Nanobody substitutions at the interface with SpoIIID

The starting design was a 123-residue nanobody (VHH) that sat against a mostly helical surface of the sporulation transcriptional regulator SpoIIID. All structures and outcomes here were computed with a structural model, so they are plausible predictions that have not been checked by experiment.

Target sequence: MKDYIEERVIEISNYIIETGATVRDAAKVFKVSKSTVHKDVSERLLKINPTLWKEVKKVLEQNKAERHIRGGRATRNKYKAKRQEEINRIKAE

Starting nanobody: QVQLQESGGGLVQPGGSLRLSCAASGFSFSSSSMYWVRQAPEKGLEWVSTIYVGADPPYYKDSVKGRFTVSRDNAKNTLYLQMNSLKPEDAAQYYCAKNVIIYPGGRVEADSRGQGTQVTVSS

Predicted complex (target, then binder):
Amino acid sequence: MKDYIEERVIEISNYIIETGATVRDAAKVFKVSKSTVHKDVSERLLKINPTLWKEVKKVLEQNKAERHIRGGRATRNKYKAKRQEEINRIKAE
Amino acid sequence: QVQLQESGGGLVQPGGSLRLSCAASGFSFSSSSMYWVRQAPEKGLEWVSTIYVGADPPYYKDSVKGRFTVSRDNAKNTLYLQMNSLKPEDAAQYYCAKNVIIYPGGRVEADSRGQGTQVTVSS
């Protein structure tokens, strides 16, 4: 049986993959600190499921790139979530 | 052992409503995040909604937002899905699940799920 932390790590992974959420967004949803989310999706997720770790890292790196390009944090989720949902829909078929 | 039993499916016309139920046992329901997933004919398993233990509002797939409402009754160990304004594309076998893993590209693994309940939408 997986422990509480491992279950939280997978749930945060699910959230980020489906929504394109930032670390800050996930921290609010899961009621933990941003540093806790970062540790969950870096060190802990890597040990639990390296495939998911790579995919979550891609989402988070894309969020950083969108903030840099747009000069802020304002709208990264709109572009990323829309693309991720399209990809999810195509592959689920 | 985790036990999940879905019920409440049926045949409805487009625009109709159904309320699905999921009776749970064999685990601490009140401390578990719960998922609704579905499988349409000739399609893979698809995520529908999540109600997680963190007390924030449930989260929904975009195509069902505003039409579906997930809720839970921890005293009865029961998860619900209220489906309104049903469309033909909502027709599927619906499952409640625990310990779901969502992969990029929409593939879902549901470690524990029930037998499902069929929702059919036709004129």
């Amino acid at each position: 049986m997986k422990d509480y932390i491992e279950e939280r790590v997978i749930e945060i992974s699910n959230y980020i993959i489906e929504t394109g959420a930032t670390v800050r967004d996930a921290a609010k949803v899961f009621k933990v600190s941003k540093s806790t989310v970062h540790k969950d999706v870096s060190e802990r997720l890597l040990k639990i499921n390296p495939t998911l770790w790579k995919e979550v890292k891609k989402v988070l790196e894309q969020n950083k790139a969108e903030r840099h390009i747009r000069g802020g944090r304002a709208t990264r989720n709109k572009y990323k979530a829309k693309r991720q949902e399209e990809i999810n829909r195509i592959k689920a078929e | 052992q985790v036990q999940l039993q879905e019920s409440g499916g049926g045949l409805v016309q487009p625009g109709g409503s159904l309320r699905l139920s999921c009776a749970a046992s064999g685990f601490s329901f009140s401390s578990s995040s719960m998922y609704w997933v579905r499988q349409a004919p000739e399609k893979g398993l698809e995520w529908v909604s999540t109600i997680y233990v963190g007390a924030d509002p449930p989260y929904y797939k975009d195509s069902v937002k505003g039409r579906f409402t997930v809720s839970r009754d921890n005293a009865k160990n029961t998860l619900y899905l209220q489906m309104n304004s049903l469309k033909p594309e909502d027709a599927a076998q619906y499952y409640c699940a625990k310990n779901v893993i969502i992969y990029p590209g929409g593939r879902v693994e549901a470690d524990s799920r029930g037998q499902g309940t069929q929702v059919t939408v036709s004129s």

Numbering is sequential along each chain and follows no antibody scheme. The binder's CDR3 did much of the gripping: K98 formed a salt bridge with target E7, the backbones of V100 and I102 hydrogen-bonded to target N14, I101 and Y103 lay against target L52, and P104 met target I17 and E55. From CDR1, S33 and Y35 hydrogen-bonded to target E11 and N14, respectively. Framework W47 rested on target E18, while CDR2 residues D56 and Y59 touched target V29 and T19. Each mutant was made from the current lead and compared with it.

1. The first mutant changed T to Y at position 50, a CDR2 site with no consistent target contact. Predicted affinity fell, and the starting design remained the lead. The model could not place the mutant reliably. The ring may have been awkward to fit in this particular background, but the contacts offered no explanation.

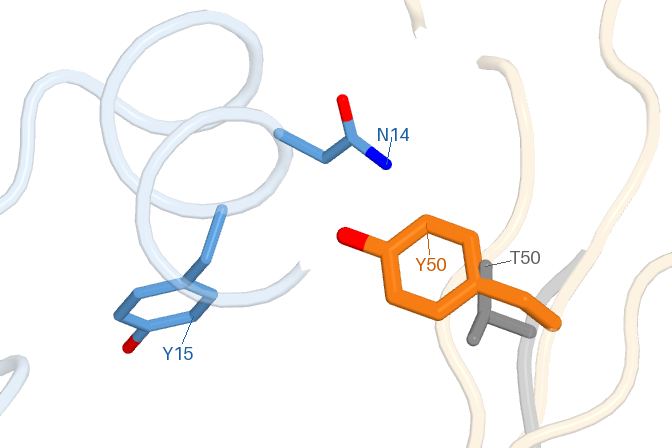
T to Y at position 50 near target N14 and Y15, with the old side chain gray, the new one orange and target residues blue. Only one of the repeated predictions is pictured each time, with dashes for its possible hydrogen bonds; only those that persist from model to model count as bonds in the text.

2. In CDR3, P to L at position 104 replaced the proline lying against target I17 and E55. Predicted affinity rose sharply, and this became the current lead. Leucine kept those contacts, reached target V59 and made a backbone hydrogen bond to E55. Next door, binder Y103 gained a hydrogen bond to target N49 and packing against T51 and E55. Removing proline frees a backbone NH and relaxes the loop's geometry, which probably let both residues settle in.

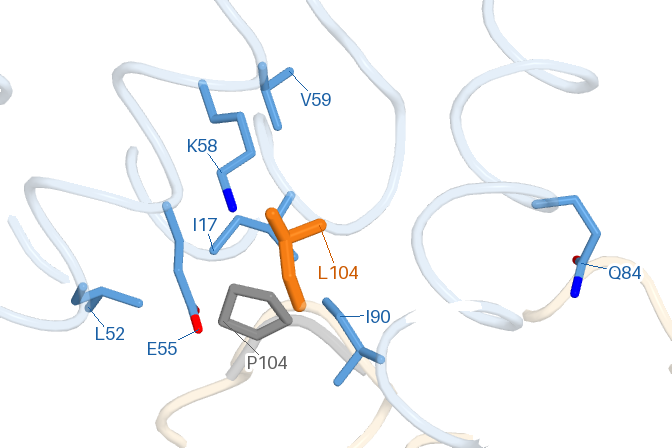
P to L at position 104, with target residues including I17, E55 and V59.

3. Y to D at position 35 replaced the CDR1 tyrosine that hydrogen-bonded to target N14. By the model, this mutant was far less likely to bind, and it was dropped. No dependable pose emerged. Aspartate was probably too short to stand in for tyrosine, and its charge would be unwelcome near target E11 and E18.

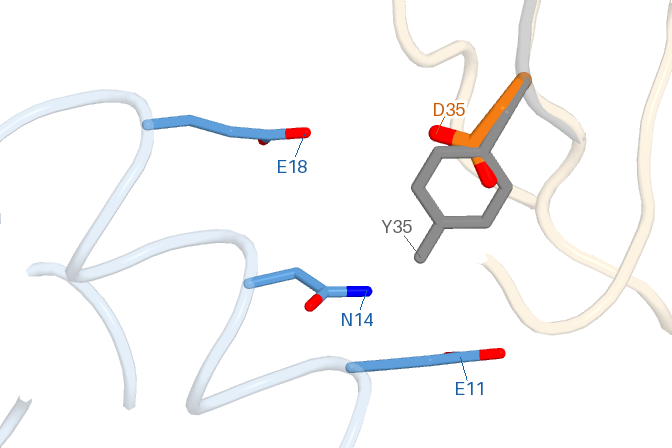
Y to D at position 35, overlaid on the lead's pose beside target E11, N14 and E18.

4. Also in CDR1, S to R at position 33 altered a hydrogen-bond partner of target E11. Predicted affinity fell steeply, so serine stayed. The mutant's placement was uncertain. Although arginine can pair with glutamate, there may have been too little room for so long a side chain.

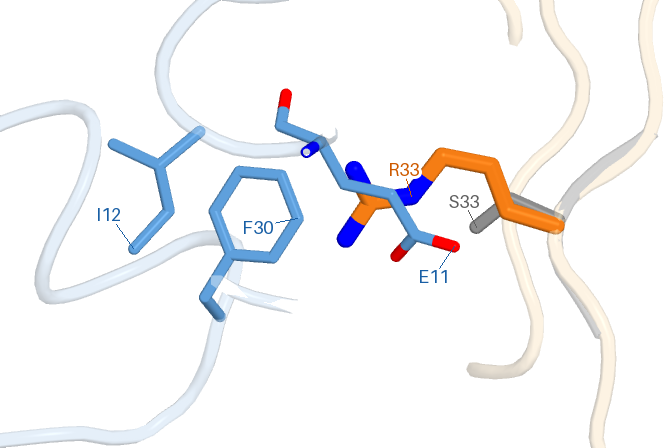
S to R at position 33, overlaid on the lead's pose near target E11, I12 and F30.

5. A to D at position 55 changed a CDR2 residue that had no lasting contact with the target. The result was a large fall in predicted affinity, and alanine was retained. The model found no convincing complex. Extra negative charge might disfavor an acidic binding surface, but no lost contact of the alanine explained the result.

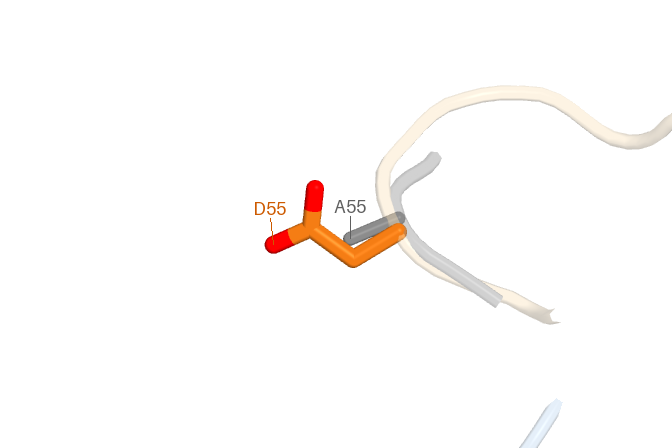
A to D at position 55, overlaid on the lead's pose, with no target residue close enough to draw.

6. T to I at position 50 replaced a threonine that, in the current lead, hydrogen-bonded to target E18. Predicted affinity rose, and I50 was carried forward with L104. Isoleucine made no stable target contact itself, but the backbones of binder Y103 and L104 gained hydrogen bonds to target R83, and L104 met target Y79. The benefit was presumably indirect, perhaps through packing within the nanobody that helped position CDR3.

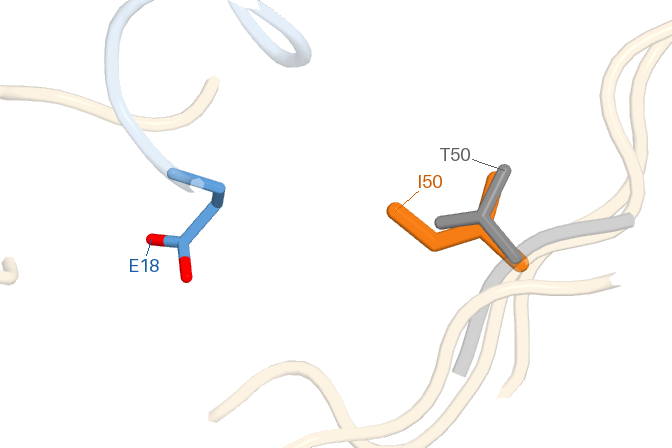
T to I at position 50, beside target E18.

7. Y to I at position 103 replaced a tyrosine that hydrogen-bonded to target N49, lay against T51, L52 and E55, and held R83 through its backbone. The model made this mutant much less likely to bind, and the lead stood. There was no trustworthy pose to inspect. Hydrophobicity alone was apparently insufficient, since isoleucine lacks tyrosine's reach, flat ring and hydroxyl.

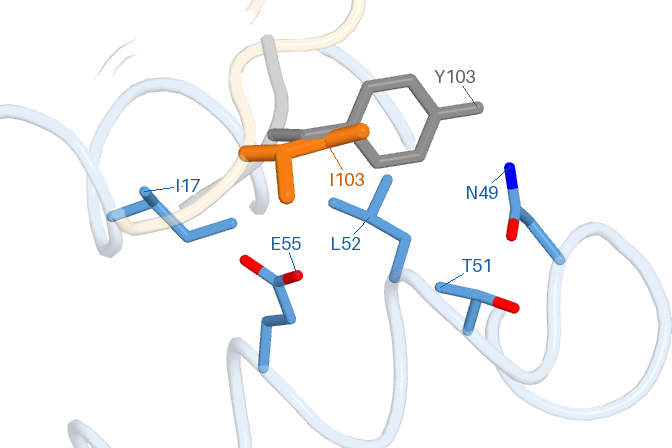
Y to I at position 103, among target I17, N49, T51, L52 and E55.

8. V to L at position 100 enlarged a residue whose backbone hydrogen-bonded to target N14. Predicted affinity was essentially unchanged, so valine was kept. The backbone bond survived, which probably explained the tolerance. Other contacts shifted: binder Y35 switched from target N14 to E11, binder K61 paired with target E18 as binder I102 left it, and binder L104 traded target Y79 for I17.

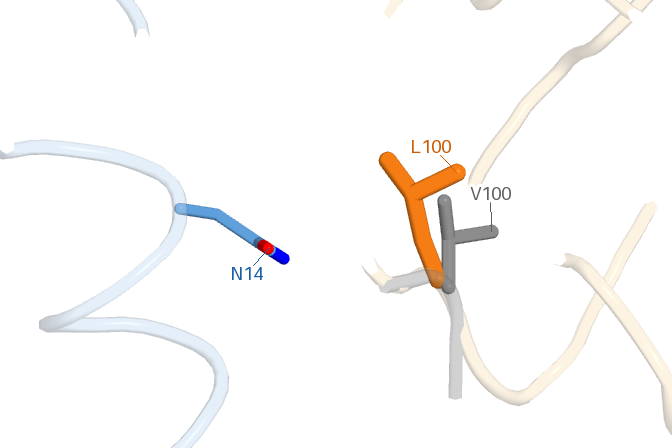
V to L at position 100, beside target N14.

9. This mutant combined I to Y at position 50, G to H at position 54 and L to Y at position 104. I50 had no regular target partner, and the G54 backbone bonded to target K31. L104 touched target E55, V59, Y79 and R83, with backbone bonds to E55 and R83. Predicted affinity held about level, and the lead stayed. Y50 also lacked a partner, H54 only grazed K31, and Y104 exchanged V59 for target E86. Binder D56 gained a salt bridge to K31, and binder N99 a hydrogen bond to target E7. Gains and losses may have cancelled, and Y50 was evidently tolerable in this combination.

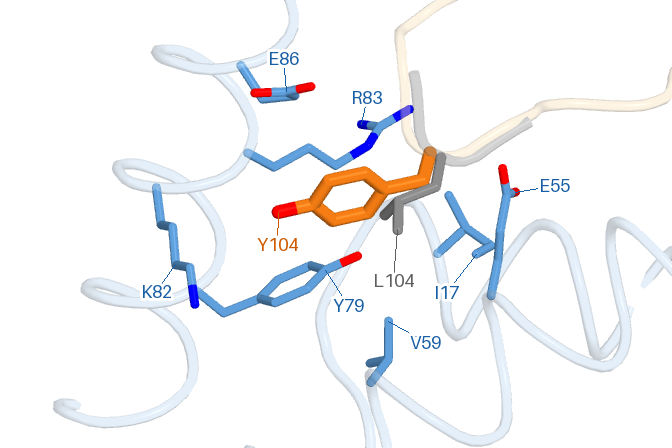
L to Y at position 104, with target residues including E55, V59, Y79, R83 and E86.

10. S to Y at position 33 put an aromatic ring in place of the serine bonded to target E11. Binding became far less likely, by the model, and the substitution was discarded. As with arginine, no reliable pose was found. These chemically different residues share bulk, which suggested a cramped site.

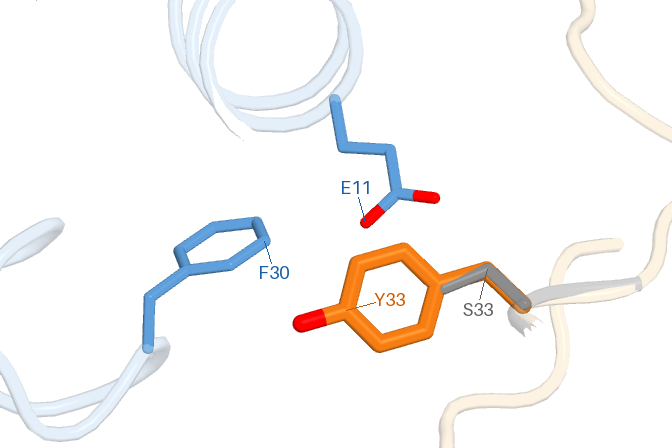
S to Y at position 33, overlaid on the lead's pose near target E11 and F30.

11. Three CDR3 substitutions came together: Y to E at position 103, G to Y at position 105 and G to A at position 106. Y103 engaged target N49, T51, L52, E55 and R83, while G105 brushed target I87 and I90, and G106 brushed R83 and I87. Predicted affinity dropped a long way, and none was kept. E103 retained only the backbone bond to R83. Y105 lay against target R83, E86 and I90, and A106 had no persistent contact. Swapping a ring for an acid near target E55 was a plausible cause, though losing the flexible glycines could also have mattered.

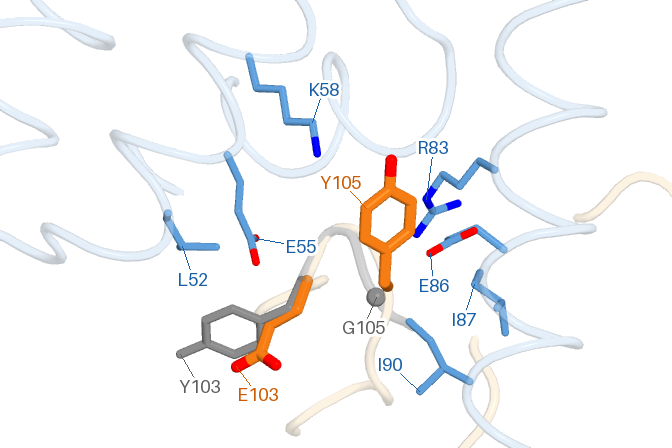
Y to E at position 103 and G to Y at position 105, with target residues including L52, E55, R83, E86 and I90.

12. The next mutant carried Y to M at position 59, I to L at position 101 and Y to N at position 103. Y59 had touched target T19, I101 target L52, and Y103 the patch around target N49 and L52. Predicted affinity fell, leaving the lead in place. M59 moved to target Y15 and E18, L101 moved to target I10, and N103 kept just its backbone bond to target R83. Uncovering L52 may have been costly, but no single substitution could be blamed.

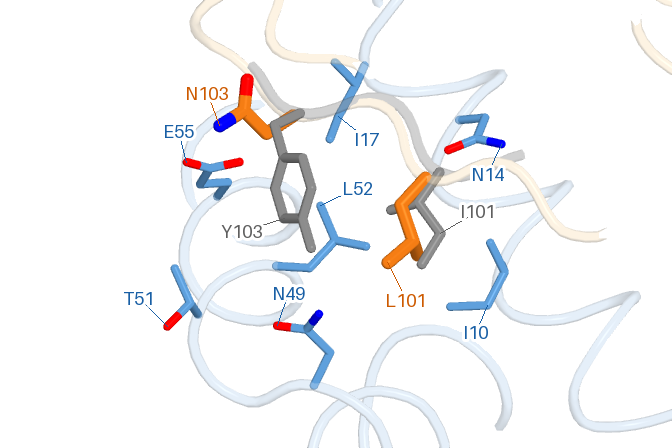
Y to N at position 103 and I to L at position 101, with target residues including I10, N49, T51 and L52.

13. V to K at position 53, L to Y at position 104 and D to H at position 111 were made together. V53 had skimmed target E11, L104 lay against target E55, V59, Y79 and R83, and D111 had no consistent contact. By the model this mutant was more likely to bind, and it became the current lead. Y104 kept the backbone bonds to E55 and R83 and exchanged V59 for target E86. K53 still only skimmed E11, H111 found no partner, and binder Y52 gained a hydrogen bond to the backbone of target Y15. The shift toward positive charge may have suited this acidic surface. Y104 had also appeared in mutant 9 without a net gain, so it could not be given sole credit.

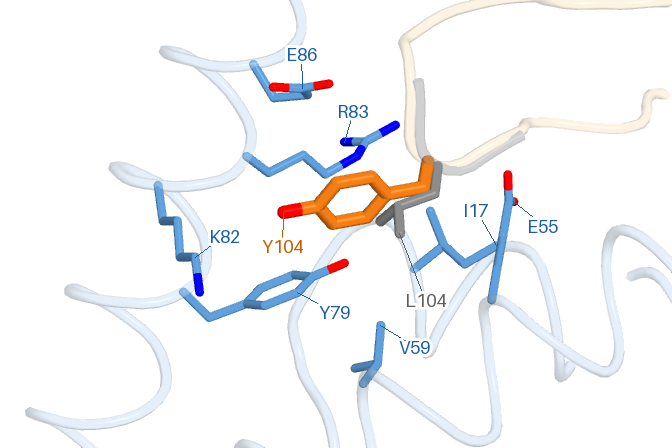
L to Y at position 104, shown with target E55, Y79, R83, E86 and their neighbors.

14. Y to R at position 104 replaced the ring nestled against target E55, Y79, R83 and E86. Predicted affinity declined, and tyrosine stayed. Arginine preserved the backbone bonds but lost Y79 and E86 and came close to the positively charged target K58. Binder Y52 and Y59 also lost their hydrogen bonds to target Y15. Poorer packing and charge repulsion probably both contributed.

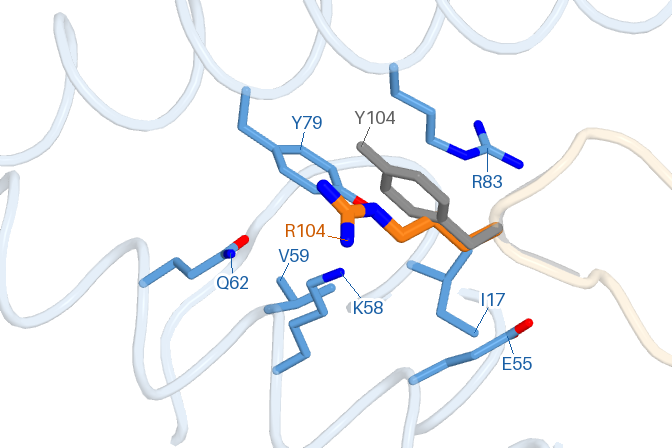
Y to R at position 104, with target residues including E55, K58, Y79 and R83.

15. Y to L at position 103 replaced the tyrosine that bonded to target N49 and covered T51, L52 and E55. The mutant was less likely to bind, according to the model, and was set aside. Leucine held only the backbone bond to target R83, and binder Y52 lost its bond to target Y15. Like isoleucine, it seemed unable to span the patch that tyrosine covered.

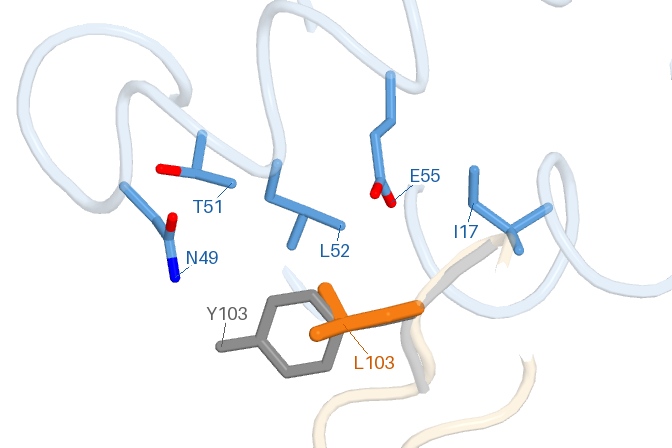
Y to L at position 103, among target I17, N49, T51, L52 and E55.

16. With Y to S at position 104, a small polar residue replaced the ring contacting target E55, Y79, R83 and E86. Predicted affinity fell, and the lead was unchanged. Serine kept the backbone bonds and added a hydrogen bond to E55, but packed against E55 alone. The extra bond apparently could not make up for the lost surface.

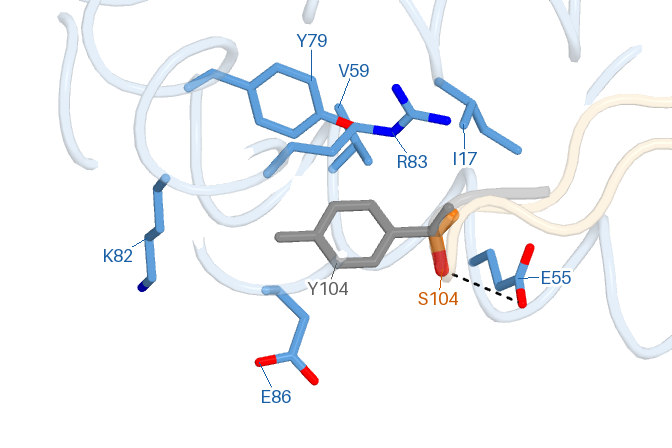
Y to S at position 104, with target residues including E55, Y79, R83 and E86.

17. S to T at position 33 added a methyl group to the residue hydrogen-bonded to target E11. There was no appreciable change in predicted affinity, and serine was retained. Threonine kept the bond and also pressed against E11. Binder D56 gained a salt bridge to target K31, while binder Y52 lost its hold on target Y15. A small hydroxyl-bearing residue seemed to be what this site accommodated.

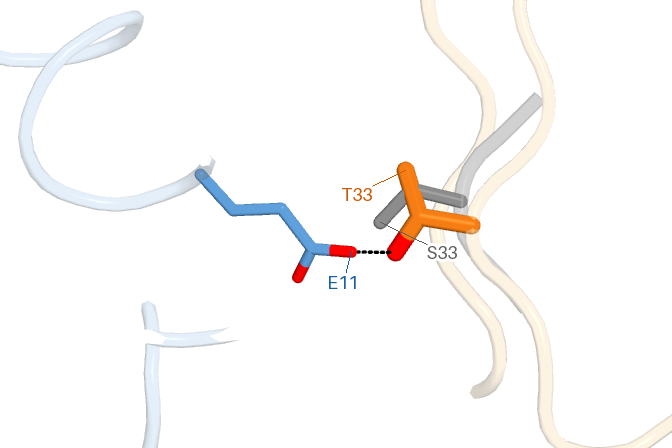
S to T at position 33, beside target E11.

18. This mutant joined S to R at position 33, I to N at position 102 and Y to L at position 103. S33 had bonded to target E11, I102 had lain on target N14 and E18 with a backbone bond to N14, and Y103 had covered the patch around target L52. Predicted affinity fell heavily, and all three were rejected. The model gave no credible pose. R33 and L103 had each been unfavorable alone and likely contributed, while the effect of N102 remained unknown.

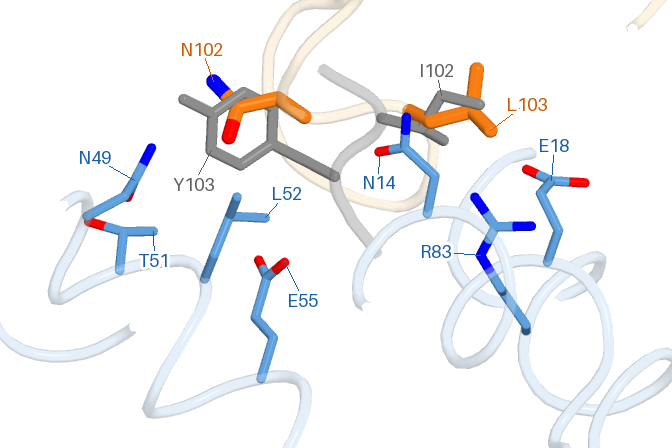
Y to L at position 103 and I to N at position 102, overlaid on the lead's pose with target residues including N14, E18, N49 and L52.

The best design overall was mutant 13. Relative to the start, it carried T to I at position 50, V to K at position 53, P to Y at position 104 (by way of leucine) and D to H at position 111. Its predicted affinity was far higher, and its interface was modelled with confidence.

Final nanobody: QVQLQESGGGLVQPGGSLRLSCAASGFSFSSSSMYWVRQAPEKGLEWVSIIYKGADPPYYKDSVKGRFTVSRDNAKNTLYLQMNSLKPEDAAQYYCAKNVIIYYGGRVEAHSRGQGTQVTVSS

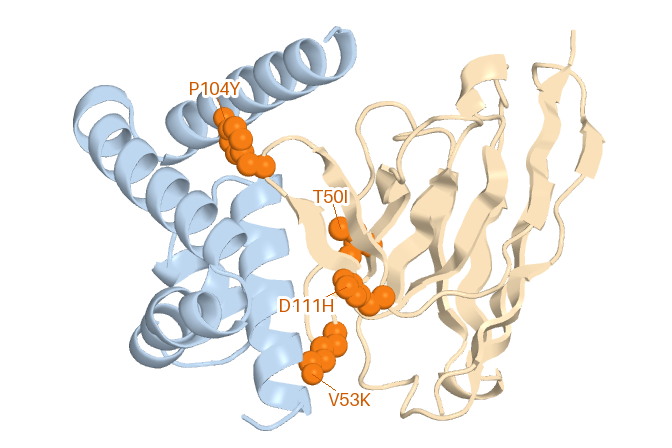
The whole final complex, with the target pale blue, the binder pale orange and side chains that differ from the start as orange spheres.

The predictions favored an interface carried largely by CDR3. Binder position 103 preferred tyrosine, with its ring across target T51, L52 and E55 and a hydrogen bond to N49. Position 104 did best with a large, uncharged residue, leucine or tyrosine, whose backbone could bond to target E55 and R83. Binder K98 paired with target E7, I101 covered L52, and the backbones at positions 100 and 102 held target N14, with valine or leucine acceptable at 100.

Outside CDR3, the model favored serine or threonine at 33 facing target E11, tyrosine at 35 reaching N14, and isoleucine at 50, probably as indirect support. The binder's aromatic W47, Y52 and Y59 covered the surface around target Y15, E18, T19 and F30. The predictions argued against bulk at 33, aspartate at 35 or 55, loss of the tyrosine at 103, and proline, serine or arginine at 104.